# Designing an antibody Fv against a sigma factor domain

The target is an RNA polymerase sigma factor 70 region 4 type 2 domain-containing protein from Acidobacteriota, and the sequence used may be just one domain of it. The site is largely helical and mixes greasy side chains with charged ones.

Target sequence: MDRLEKVALLKKGLSRLSPELREAVILRDIEELSYQEIGNILRIPDGTVKSRINRGRVELAKYLQKYRPFTHGFSA

Starting antibody Fv: VH: EVQLVQSGAEVKKPGESLKISCKGSGYSIAKSRLGWVRQMPGEGLEWLGIILADYSFIKYSPSFQGQVTISVDKSINTAYLHWSSLKASDTAMYFCARYPNFGKKKKKKEKEKYPWGQGTLVTVSS VL: EIQMTQSPSTLSASVGDRVTITCRASQSFSKYVAWYQQKPGKAPKLLIYKASILQSGVPSRFSASGSGTEFTLTISGLQPDDFATYYCQQNGAWPTAFGQGTKVEIK

Predicted complex (target, then binder):
């Protein structure tokens, strides 16, 4: 899978997250904000920020794993 | 050159729908944050919302949630602000703007441009 | 929501003056403050973002600083082109907010 395809799949996976999980993951992993900065922006406690990011990453990983093409390519 | 060019002035009646546009050139508006700002006659600036279309990220000001819709058509590099039913209190100048990022990402000497559109005057009167 | 209060509302100054505009936040937040210049009938123009970073093409006579709840924009050696209205904006918490503006007029 080339980089363009991986980026497209990531964007699609992010769009499948609930709004709360999506915004937390975007702010953390795309915008590269600290947990404290995210908590300030979203007006939630740091523990809630961490929880949403972890849950969002888990759900995203499940989606990416489910729709990922065969990682080994074609076997002979 | 990075630019945002908005659609022309509008004169409407209460209850009518309206969609105004903000066309980007020199960059992909879907890949960066784009915001909408209102300025009522003789007043200051009010934030309406922001969109990062590539990631389906939209955040509205609480004052405008449910009042307008922000969208992007990536195929023509154009953002929209849409009212399903205008009110007289919607009379204002509307600007789109490319927003600086929030992140702690270290910007060495990159010279990013963050233009505003020229504005669209919307007049709503009976 | 974090409100931004600008002072003064209007400021009279002469070419060459050093002027200072203050924005005070209703509570402490991150340093994500932007400053804009707007002339009548024109769109706002970004001067400074992230509290102190000058936008490309903005003259070095513009500077900004601040922390906690107080942020300032300074123009050192005011020029004829600088007579305009200035706005601060906090981008450190949702929802973001603008100050009410400061009009810089010729004395």
């Amino acid at each position: 899978m080339d980089r363009l395809e991986k980026v497209a799949l990531l964007k699609k996976g992010l769009s499948r997250l609930s709004p709360e999980l999506r915004e937390a993951v975007i702010l953390r992993d795309i915008e590269e904000l600290s947990y404290q900065e995210i908590g300030n922006i979203l007006r939630i406690p740091d523990g809630t920020v961490k929880s949403r990011i972890n849950r969002g990453r888990v759900e995203l990983a499940k989606y990416l794993q489910k729709y990922r093409p065969f990682t080994h390519g074609f076997s002979a | 050159e990075v630019q945002l060019v908005q659609s022309g002035a509008e004169v409407k009646k209460p209850g009518e729908s309206l969609k105004i546009s903000c066309k980007g050139s020199g960059y992909s508006i879907a890949k960066s944050r784009l915001g909408w700002v209102r300025q009522m006659p003789g007043e200051g600036l009010e934030w309406l919302g922001i969109i990062l279309a590539d990631y389906s990220f939209i955040k509205y000001s609480p004052s405008f949630q449910g009042q307008v819709t922000i969208s992007v058509d990536k195929s023509i590099n154009t953002a929209y602000l849409h009212w399903s039913s205008l009110k007289a209190s919607d009379t204002a100048m509307y600007f789109c703007a490319r927003y600086p990022n929030f992140g702690k990402k270290k910007k060495k000497k990159e010279k990013e441009k963050y233009p505003w559109g020229q504005g669209t005057l919307v007049t709503v009167s009976s | 929501e974090i409100q931004m209060t600008q002072s003064p509302s209007t400021l009279s100054a002469s070419v060459g003056d050093r002027v200072t505009i203050t924005c005070r936040a209703s509570q402490s937040f991150s340093k994500y403050v932007a400053w804009y210049q707007q002339k009548p009938g024109k769109a706002p123009k970004l001067l400074i973002y992230k509290a102190s970073i000058l936008q490309s093409g903005v003259p070095s006579r513009f500077s900004a600083s601040g922390s906690g709840t107080e942020f300032t924009l300074t123009i050192s050696g005011l020029q004829p082109d600088d007579f305009a209205t200035y706005y601060c904006q906090q981008n450190g918490a949702w929802p973001t907010a603008f100050g009410q503006g400061t009009k810089v007029e010729i004395k």

Within the site, Leu14, Ile26, Leu27, Ile30, Ile41 and Leu42 lie in helices, as do the polar Lys11, Ser15, Arg22, Glu23, Glu31, Glu37 and Asn40. Glu32, Leu33 and Arg43 lie in loops. Antibody residues are always marked heavy or light and are numbered sequentially along each chain; unmarked residues belong to the target.

All structures and changes in binding described here come from computer prediction, with nothing measured in the lab. Each mutant is compared with the parent, the best design up to that point. The first parent is the starting Fv, which the model cannot place on the target with confidence.

## Heavy F102W + G103R

What happens when two neighbors in CDR-H3 grow larger? Predicted affinity is higher, and this mutant becomes the parent.

The antibody now has a defined pose. Heavy Trp102 lies against Leu27, Glu31, Leu33 and Ile41 and makes a backbone hydrogen bond with Glu31, while heavy Arg103 rests against Glu31 and Glu32. A broad ring plausibly suits the greasy patch, and a positive charge the acidic pair, but this mutant cannot separate their contributions.

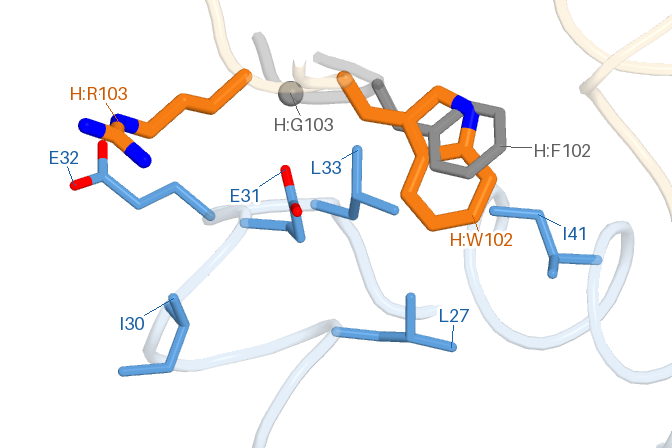
Heavy F102W + G103R near Leu27, Glu31, Glu32, Leu33 and Ile41, with old side chains in gray, new ones in orange and target residues in blue. Dashes in these pictures mark polar contacts in a single prediction; some don't hold up in repeat predictions, and the text doesn't count them.

## Light Y32F + W94F + T96S

How does the light chain take three conservative trims? The mutant scores far above the parent, and all three swaps are carried forward.

In CDR-L1, light Phe32 loses the tyrosine's hydrogen bond to Glu37 and only brushes Leu33, Glu37 and Ile41. In CDR-L3, light Phe94 keeps the tryptophan's contacts with Ile41 and Leu42, including a hydrogen bond between its backbone and that of Ile41. Light position 96 has no lasting contact either way. Elsewhere, heavy Phe57 gains contact with Leu27. The fit may be better overall, but these contacts do not explain so large a gain.

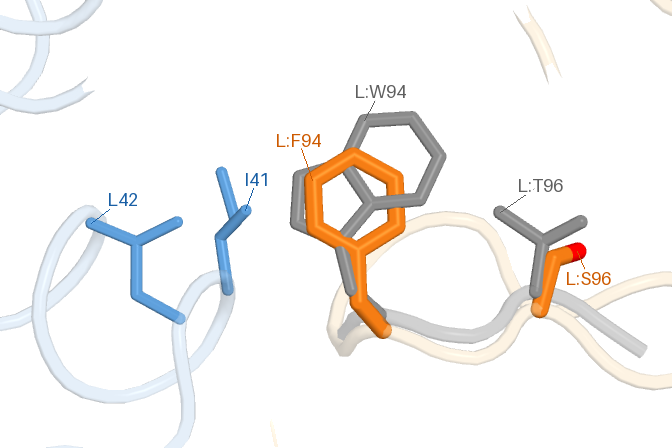
Light W94F + T96S, shown with Ile41 and Leu42.

## Heavy N101G + W102F

Can CDR-H3 use a glycine followed by a smaller ring? This pair is expected to hurt badly.

Heavy position 101 grazes Glu31 before and after, and heavy Phe102 reaches the same residues as the tryptophan. Heavy Arg103 loses contact with Glu32, while heavy Arg33 gains a salt bridge to Glu31. Such modest changes leave the size of the drop unexplained.

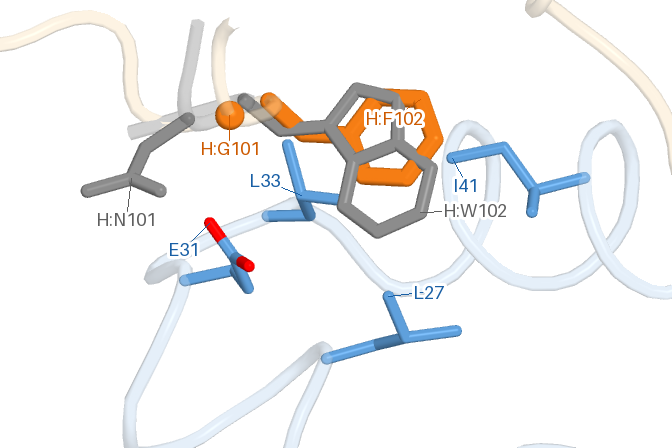
Heavy N101G + W102F beside Leu27, Glu31, Leu33 and Ile41.

## Heavy W102F + K109G, light G92L

What if that smaller ring comes with one more CDR-H3 swap and a leucine in CDR-L3? Predicted affinity falls far below the parent's.

Heavy Phe102 holds on to Glu31 and Leu33 but lets go of Leu27 and Ile41. Heavy position 109 stays clear of the target. Light Leu92 presses on Ile41, which the glycine only skimmed, and light Phe94 loses Leu42. Light Ser30 gains a hydrogen bond to Glu37, which apparently cannot make up for the lost hydrophobic contact.

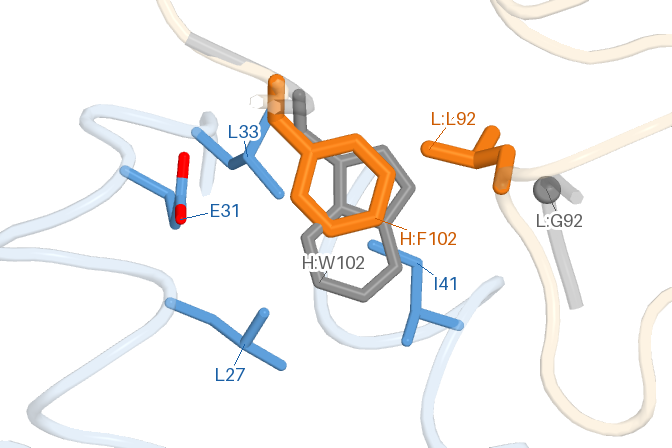
Heavy W102F and light G92L, with Leu27, Glu31, Leu33 and Ile41.

## Light F32Y

Does restoring this hydroxyl matter? The mutant scores about level with the parent, which stays in place.

Light Tyr32 recovers its hydrogen bond to Glu37, perhaps gaining no more than both groups would get from water. This suggests that the earlier light-chain gain came from W94F, T96S or the two together.

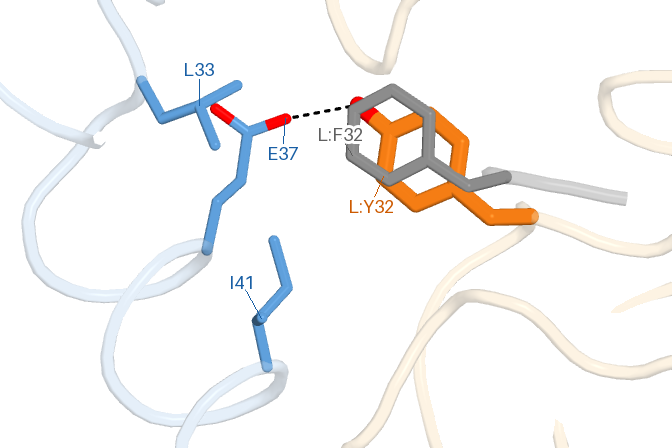
Light F32Y next to Leu33, Glu37 and Ile41.

## Heavy R103Y

Can a second aromatic ring stand in for the CDR-H3 arginine? The swap is expected to hurt a great deal.

In the parent, heavy Arg103 touches Glu31 and Glu32, with a backbone hydrogen bond to the first and a salt bridge to the second. Heavy Tyr103 gives these up and turns to Leu27, Leu33 and Ile41, while heavy Trp102 loses Ile41. The two rings seem to compete for one patch, at the cost of the arginine's polar contacts.

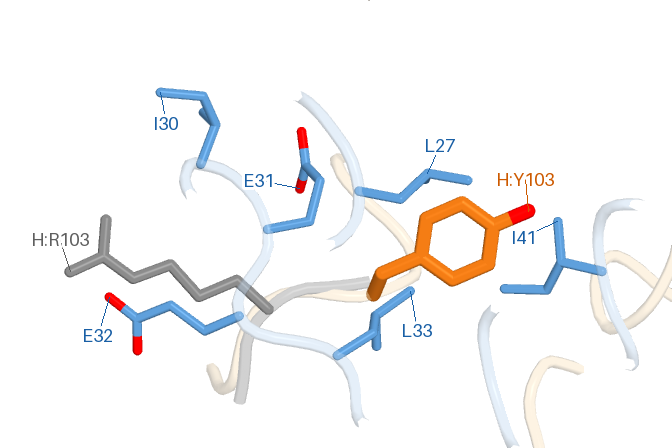
Heavy R103Y among Leu27, Glu31, Glu32, Leu33 and Ile41.

## Heavy D54Y + W102Y, light F32H

What do polar rings do in three different loops? The mutant scores far below the parent and has no reliable pose.

The swaps remove the salt bridge from heavy Asp54 in CDR-H2 to Lys11, shrink the ring at heavy position 102, and make light position 32 more polar. Any of these could contribute, and without a pose there are no new contacts to inspect.

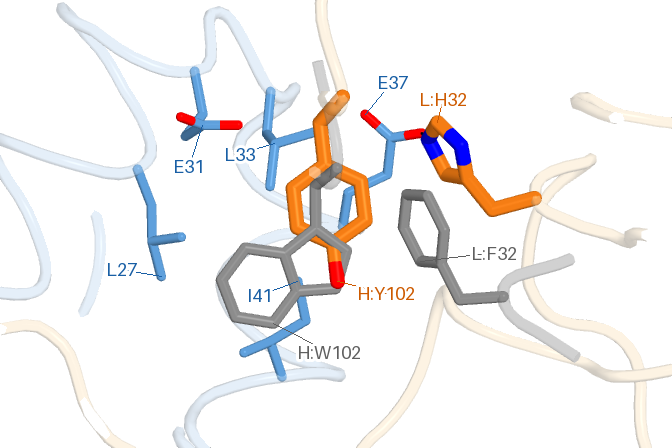
Heavy W102Y and light F32H, with Leu27, Glu31, Leu33, Glu37 and Ile41.

## Heavy W102F

How does phenylalanine fare here by itself? Predicted affinity is lower, though the drop is smaller than in the combinations that included it.

Heavy Phe102 keeps the backbone hydrogen bond with Glu31 and still meets Leu27, Glu31, Leu33 and Ile41. Heavy Arg103 slips off Glu32, and light Gln27 gains a hydrogen bond to Arg43. Tryptophan probably covers the same patch more fully: touching the same residues need not mean burying as much surface.

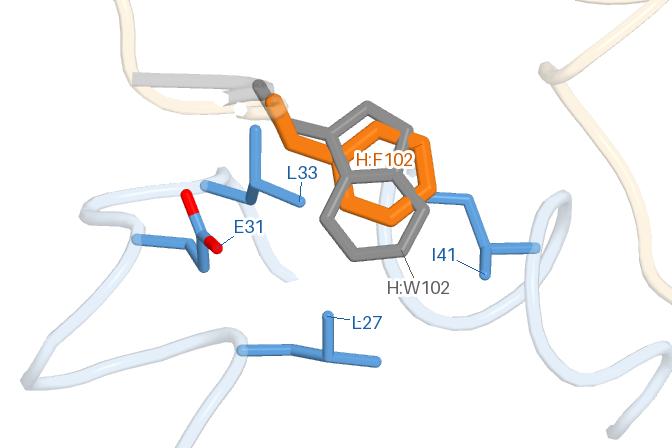
Heavy W102F against Leu27, Glu31, Leu33 and Ile41.

## Heavy R33Y

What comes of trading a charge for a ring in CDR-H1? This swap is expected to help, and the mutant is the new parent.

Heavy Arg33 has no stable target contact in the old parent, whereas heavy Tyr33 lies against Glu31 and hydrogen bonds to it. A stiff ring may present its donor more dependably than a flexible arginine. The gain comes even though heavy Arg103 loses Glu32, suggesting that Glu31 is the more important of the two glutamates.

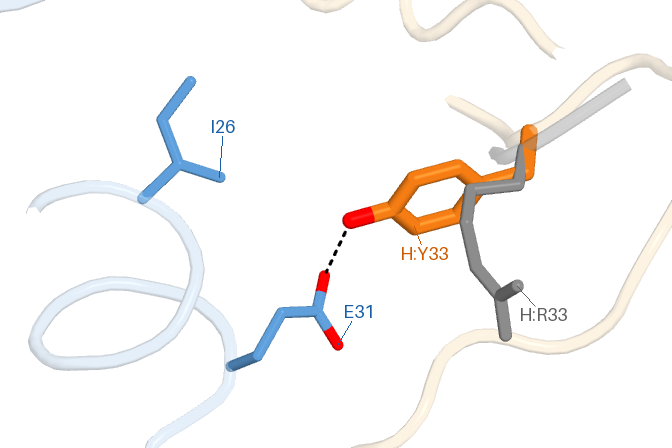
Heavy R33Y near Ile26 and Glu31.

## Heavy Y33M + Y55S, light F29M

Can three aromatic residues give way to methionine and serine? The result scores far below the parent.

Heavy Met33 loses the hold on Glu31. In CDR-H2, heavy Tyr55 spans Lys11, Leu14, Ile26 and Ile30, but the serine reaches only Ile26. Light Met29 loses a faint contact with Asn40. The heavy-chain losses look the likelier causes, though neither is isolated here.

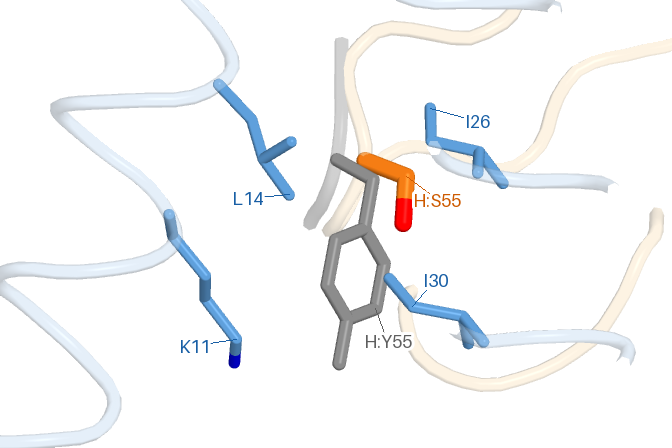
Heavy Y55S with Lys11, Leu14, Ile26 and Ile30.

## Heavy S56A + K59M, light S30R

What if CDR-H2 becomes less polar and CDR-L1 gains a charge? Predicted affinity is much lower.

Heavy Ala56 preserves the serine's contacts with Ser15 and Arg22, including the backbone hydrogen bond with Arg22. Heavy Met59 still touches Glu23 but cannot form the lysine's salt bridge. Light Arg30 makes a salt bridge to Glu37, which the serine hardly reached, and heavy Arg103 exchanges its backbone hydrogen bond with Glu31 for a salt bridge. More charge pairs evidently need not make a better interface.

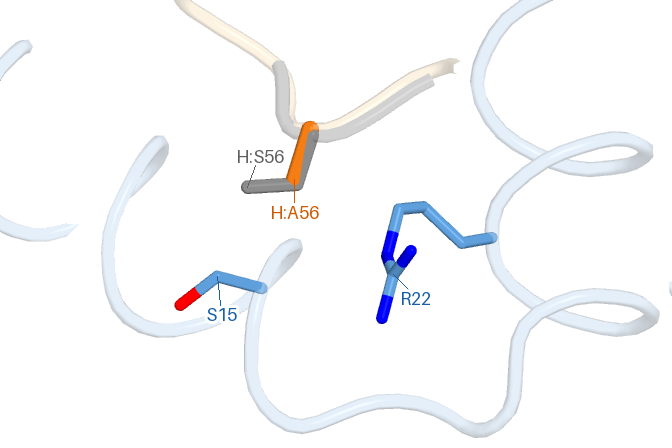
Heavy S56A beside Ser15 and Arg22.

## Light G92L

Is there room for a side chain at this CDR-L3 glycine? On its own, the leucine is expected to hurt severely.

In the current parent, light Gly92 forms a backbone-to-backbone hydrogen bond with Ile41. Light Leu92 loses it and only grazes Asn40 and Ile41. Glycine probably allows a close approach, or a backbone shape, that leucine cannot match.

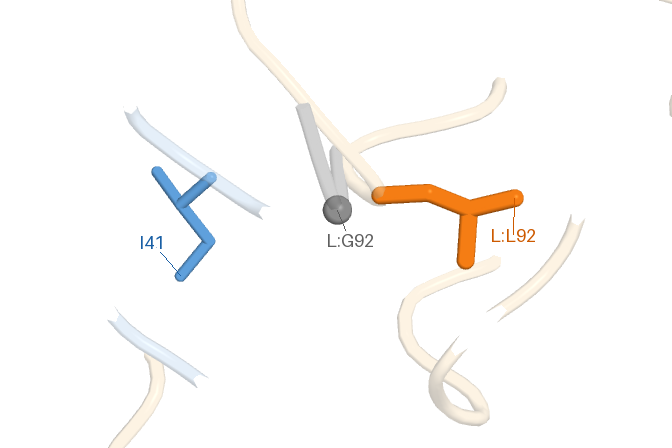
Light G92L next to Ile41.

## Heavy Y55E

Does an acid suit this position near Lys11? The mutant scores far below the parent.

Heavy Glu55 makes no lasting contact, and the pose shifts. The tyrosine's hold on Lys11, Leu14, Ile26 and Ile30 is gone. Despite the lysine, this patch is mostly hydrocarbon, so it likely favors a ring over a carboxylate that prefers water.

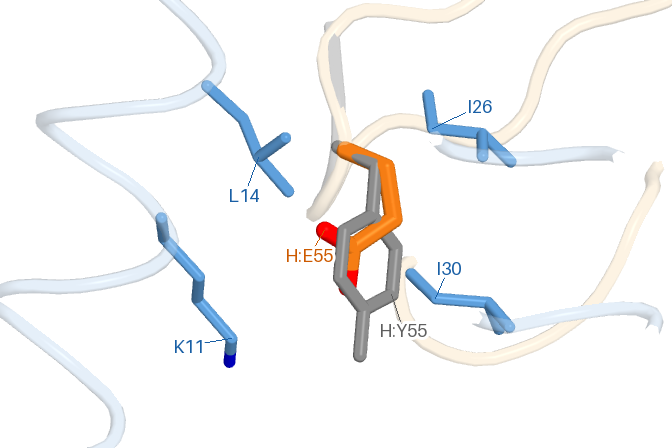
Heavy Y55E with Lys11, Leu14, Ile26 and Ile30.

## Heavy Y33I + Y55T, light F32N

How do short, branched or amide side chains serve in place of three rings? Predicted affinity drops steeply, and the model cannot settle on a pose.

The replaced residues are heavy Tyr33 on Glu31, heavy Tyr55 on the patch around Ile26, and light Phe32, which now rests on Leu33. Losing all three supports together may be too much, but their shares are unknown.

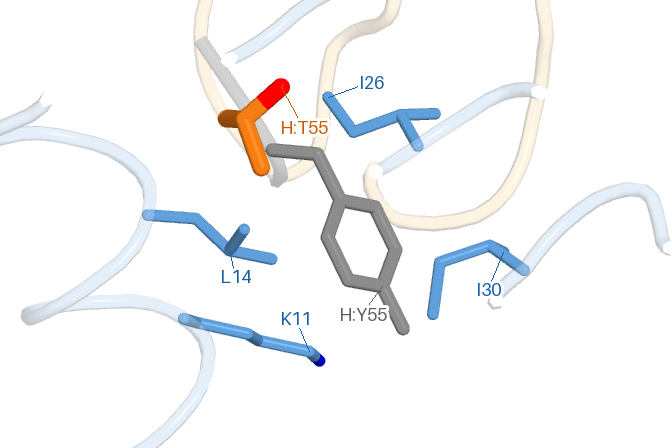
Heavy Y55T overlaid on the parent's pose, with Lys11, Leu14, Ile26 and Ile30.

## Heavy N101G

What does this CDR-H3 glycine do alone? Predicted affinity is essentially unchanged, and the parent is kept.

Both asparagine and glycine only brush Glu31, so the side chain seems to add little. The earlier steep drop with heavy W102F may reflect the combination, although that mutant had a different parent.

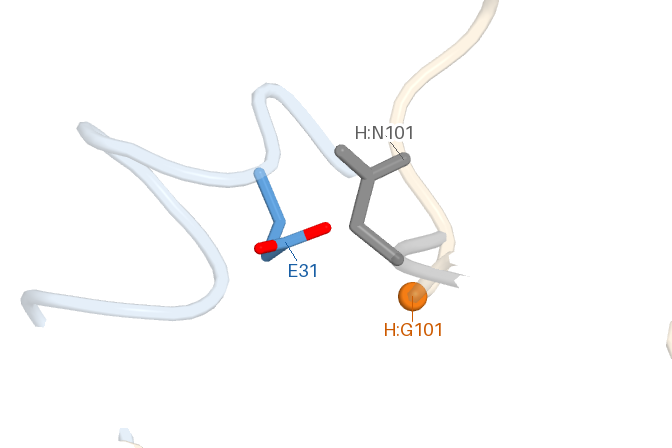
Heavy N101G near Glu31.

## Heavy Y33W, light F29A + G92Y

What follows from larger residues at two positions and a smaller one at a third? Together they are expected to hurt greatly.

Heavy Trp33 keeps the contact and hydrogen bond with Glu31, and light Ala29 loses a marginal touch on Asn40. Light Tyr92 meets Asn40 and Ile41 and hydrogen bonds to Asn40, but sacrifices the backbone bond with Ile41. Heavy Arg103 also loses its backbone bond with Glu31. Given the result for light G92L, replacing the glycine is a plausible cause.

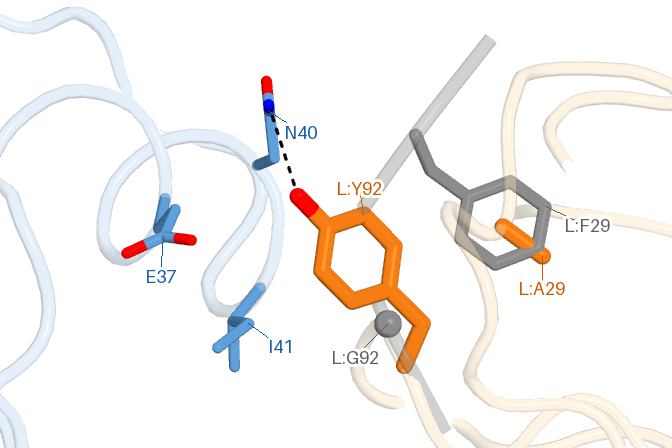
Light F29A + G92Y, shown with Glu37, Asn40 and Ile41.

## Heavy Y99E + N101G

Does adding an acid earlier in CDR-H3 change how the glycine fares? The mutant scores roughly even with the parent and is not adopted.

Heavy position 99 has no persistent target contact as either residue, and heavy Gly101 again skims Glu31. Heavy Arg103 regains Glu32 with no clear benefit. Both swapped positions appear peripheral.

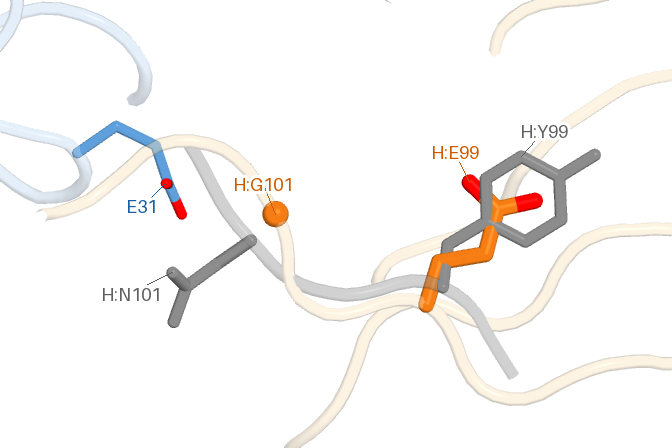
Heavy Y99E + N101G, shown with Glu31.

## Heavy Y33F + D54I, light S30W

What happens when three polar side chains turn greasy? Predicted affinity is far lower.

Heavy Phe33 stays against Glu31 but has no hydroxyl to bond with it. Heavy Ile54 touches Lys11 without the aspartate's salt bridge, and heavy Lys74 now sits near Lys11, bringing like charges together. Light Trp30 leans on Glu37, heavy Arg103 regains Glu32, and light Gln27 bonds to Arg43. The lost polar pairings and possible repulsion probably outweigh these additions.

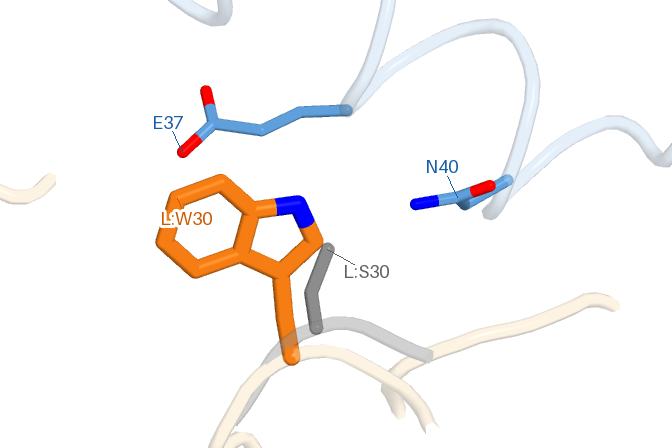
Light S30W beside Glu37 and Asn40.

## The final design

The best design is the parent established by heavy R33Y. It carries heavy R33Y + F102W + G103R and light Y32F + W94F + T96S, scores far above the start, and has a confidently predicted interface.

Final sequence: VH: EVQLVQSGAEVKKPGESLKISCKGSGYSIAKSYLGWVRQMPGEGLEWLGIILADYSFIKYSPSFQGQVTISVDKSINTAYLHWSSLKASDTAMYFCARYPNWRKKKKKKEKEKYPWGQGTLVTVSS VL: EIQMTQSPSTLSASVGDRVTITCRASQSFSKFVAWYQQKPGKAPKLLIYKASILQSGVPSRFSASGSGTEFTLTISGLQPDDFATYYCQQNGAFPSAFGQGTKVEIK

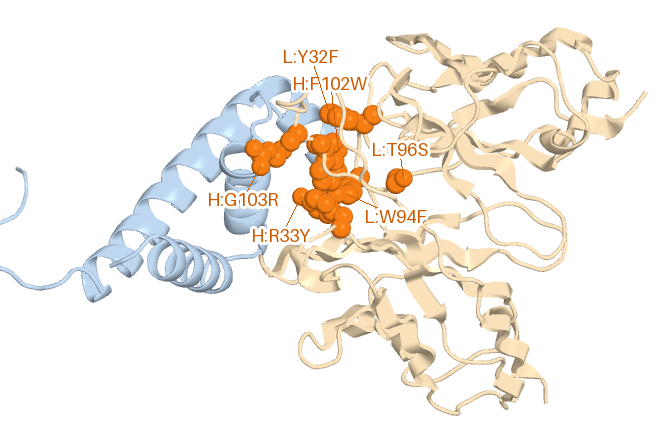
The whole final complex, with the target in pale blue, the binder in pale orange and side chains that differ from the start as orange spheres.

## What this target wants from a binder

The predictions favor large aromatic side chains on two greasy patches: heavy Trp102 over Leu27, Leu33 and Ile41, and heavy Tyr55 over Leu14, Ile26 and Ile30. Heavy Phe57 also covers Ile26 and Leu27, though it is never varied.

Glu31 does best with polar partners, namely heavy Tyr33 and heavy Arg103. The salt bridges from heavy Asp54 to Lys11 and heavy Lys59 to Glu23 look worth keeping, although they are only removed alongside other swaps. Heavy Ser56 adds a backbone hydrogen bond with Arg22.

In the light chain, the predictions favor Gly92 and Phe94, whose backbones both bond to Ile41, with the ring also covering Leu42 and light Ala93 touching Arg43. Light position 32 accepts phenylalanine or tyrosine, and heavy positions 99 and 101 tolerate the swaps tried.

They argue against a smaller ring at heavy 102, a competing ring at heavy 103, an acid at heavy 55 and bulk at light 92. No mutant that adds a contact with Glu37 scores above its parent, so such a contact looks a poor trade for the aromatic packing and backbone bonds already in place.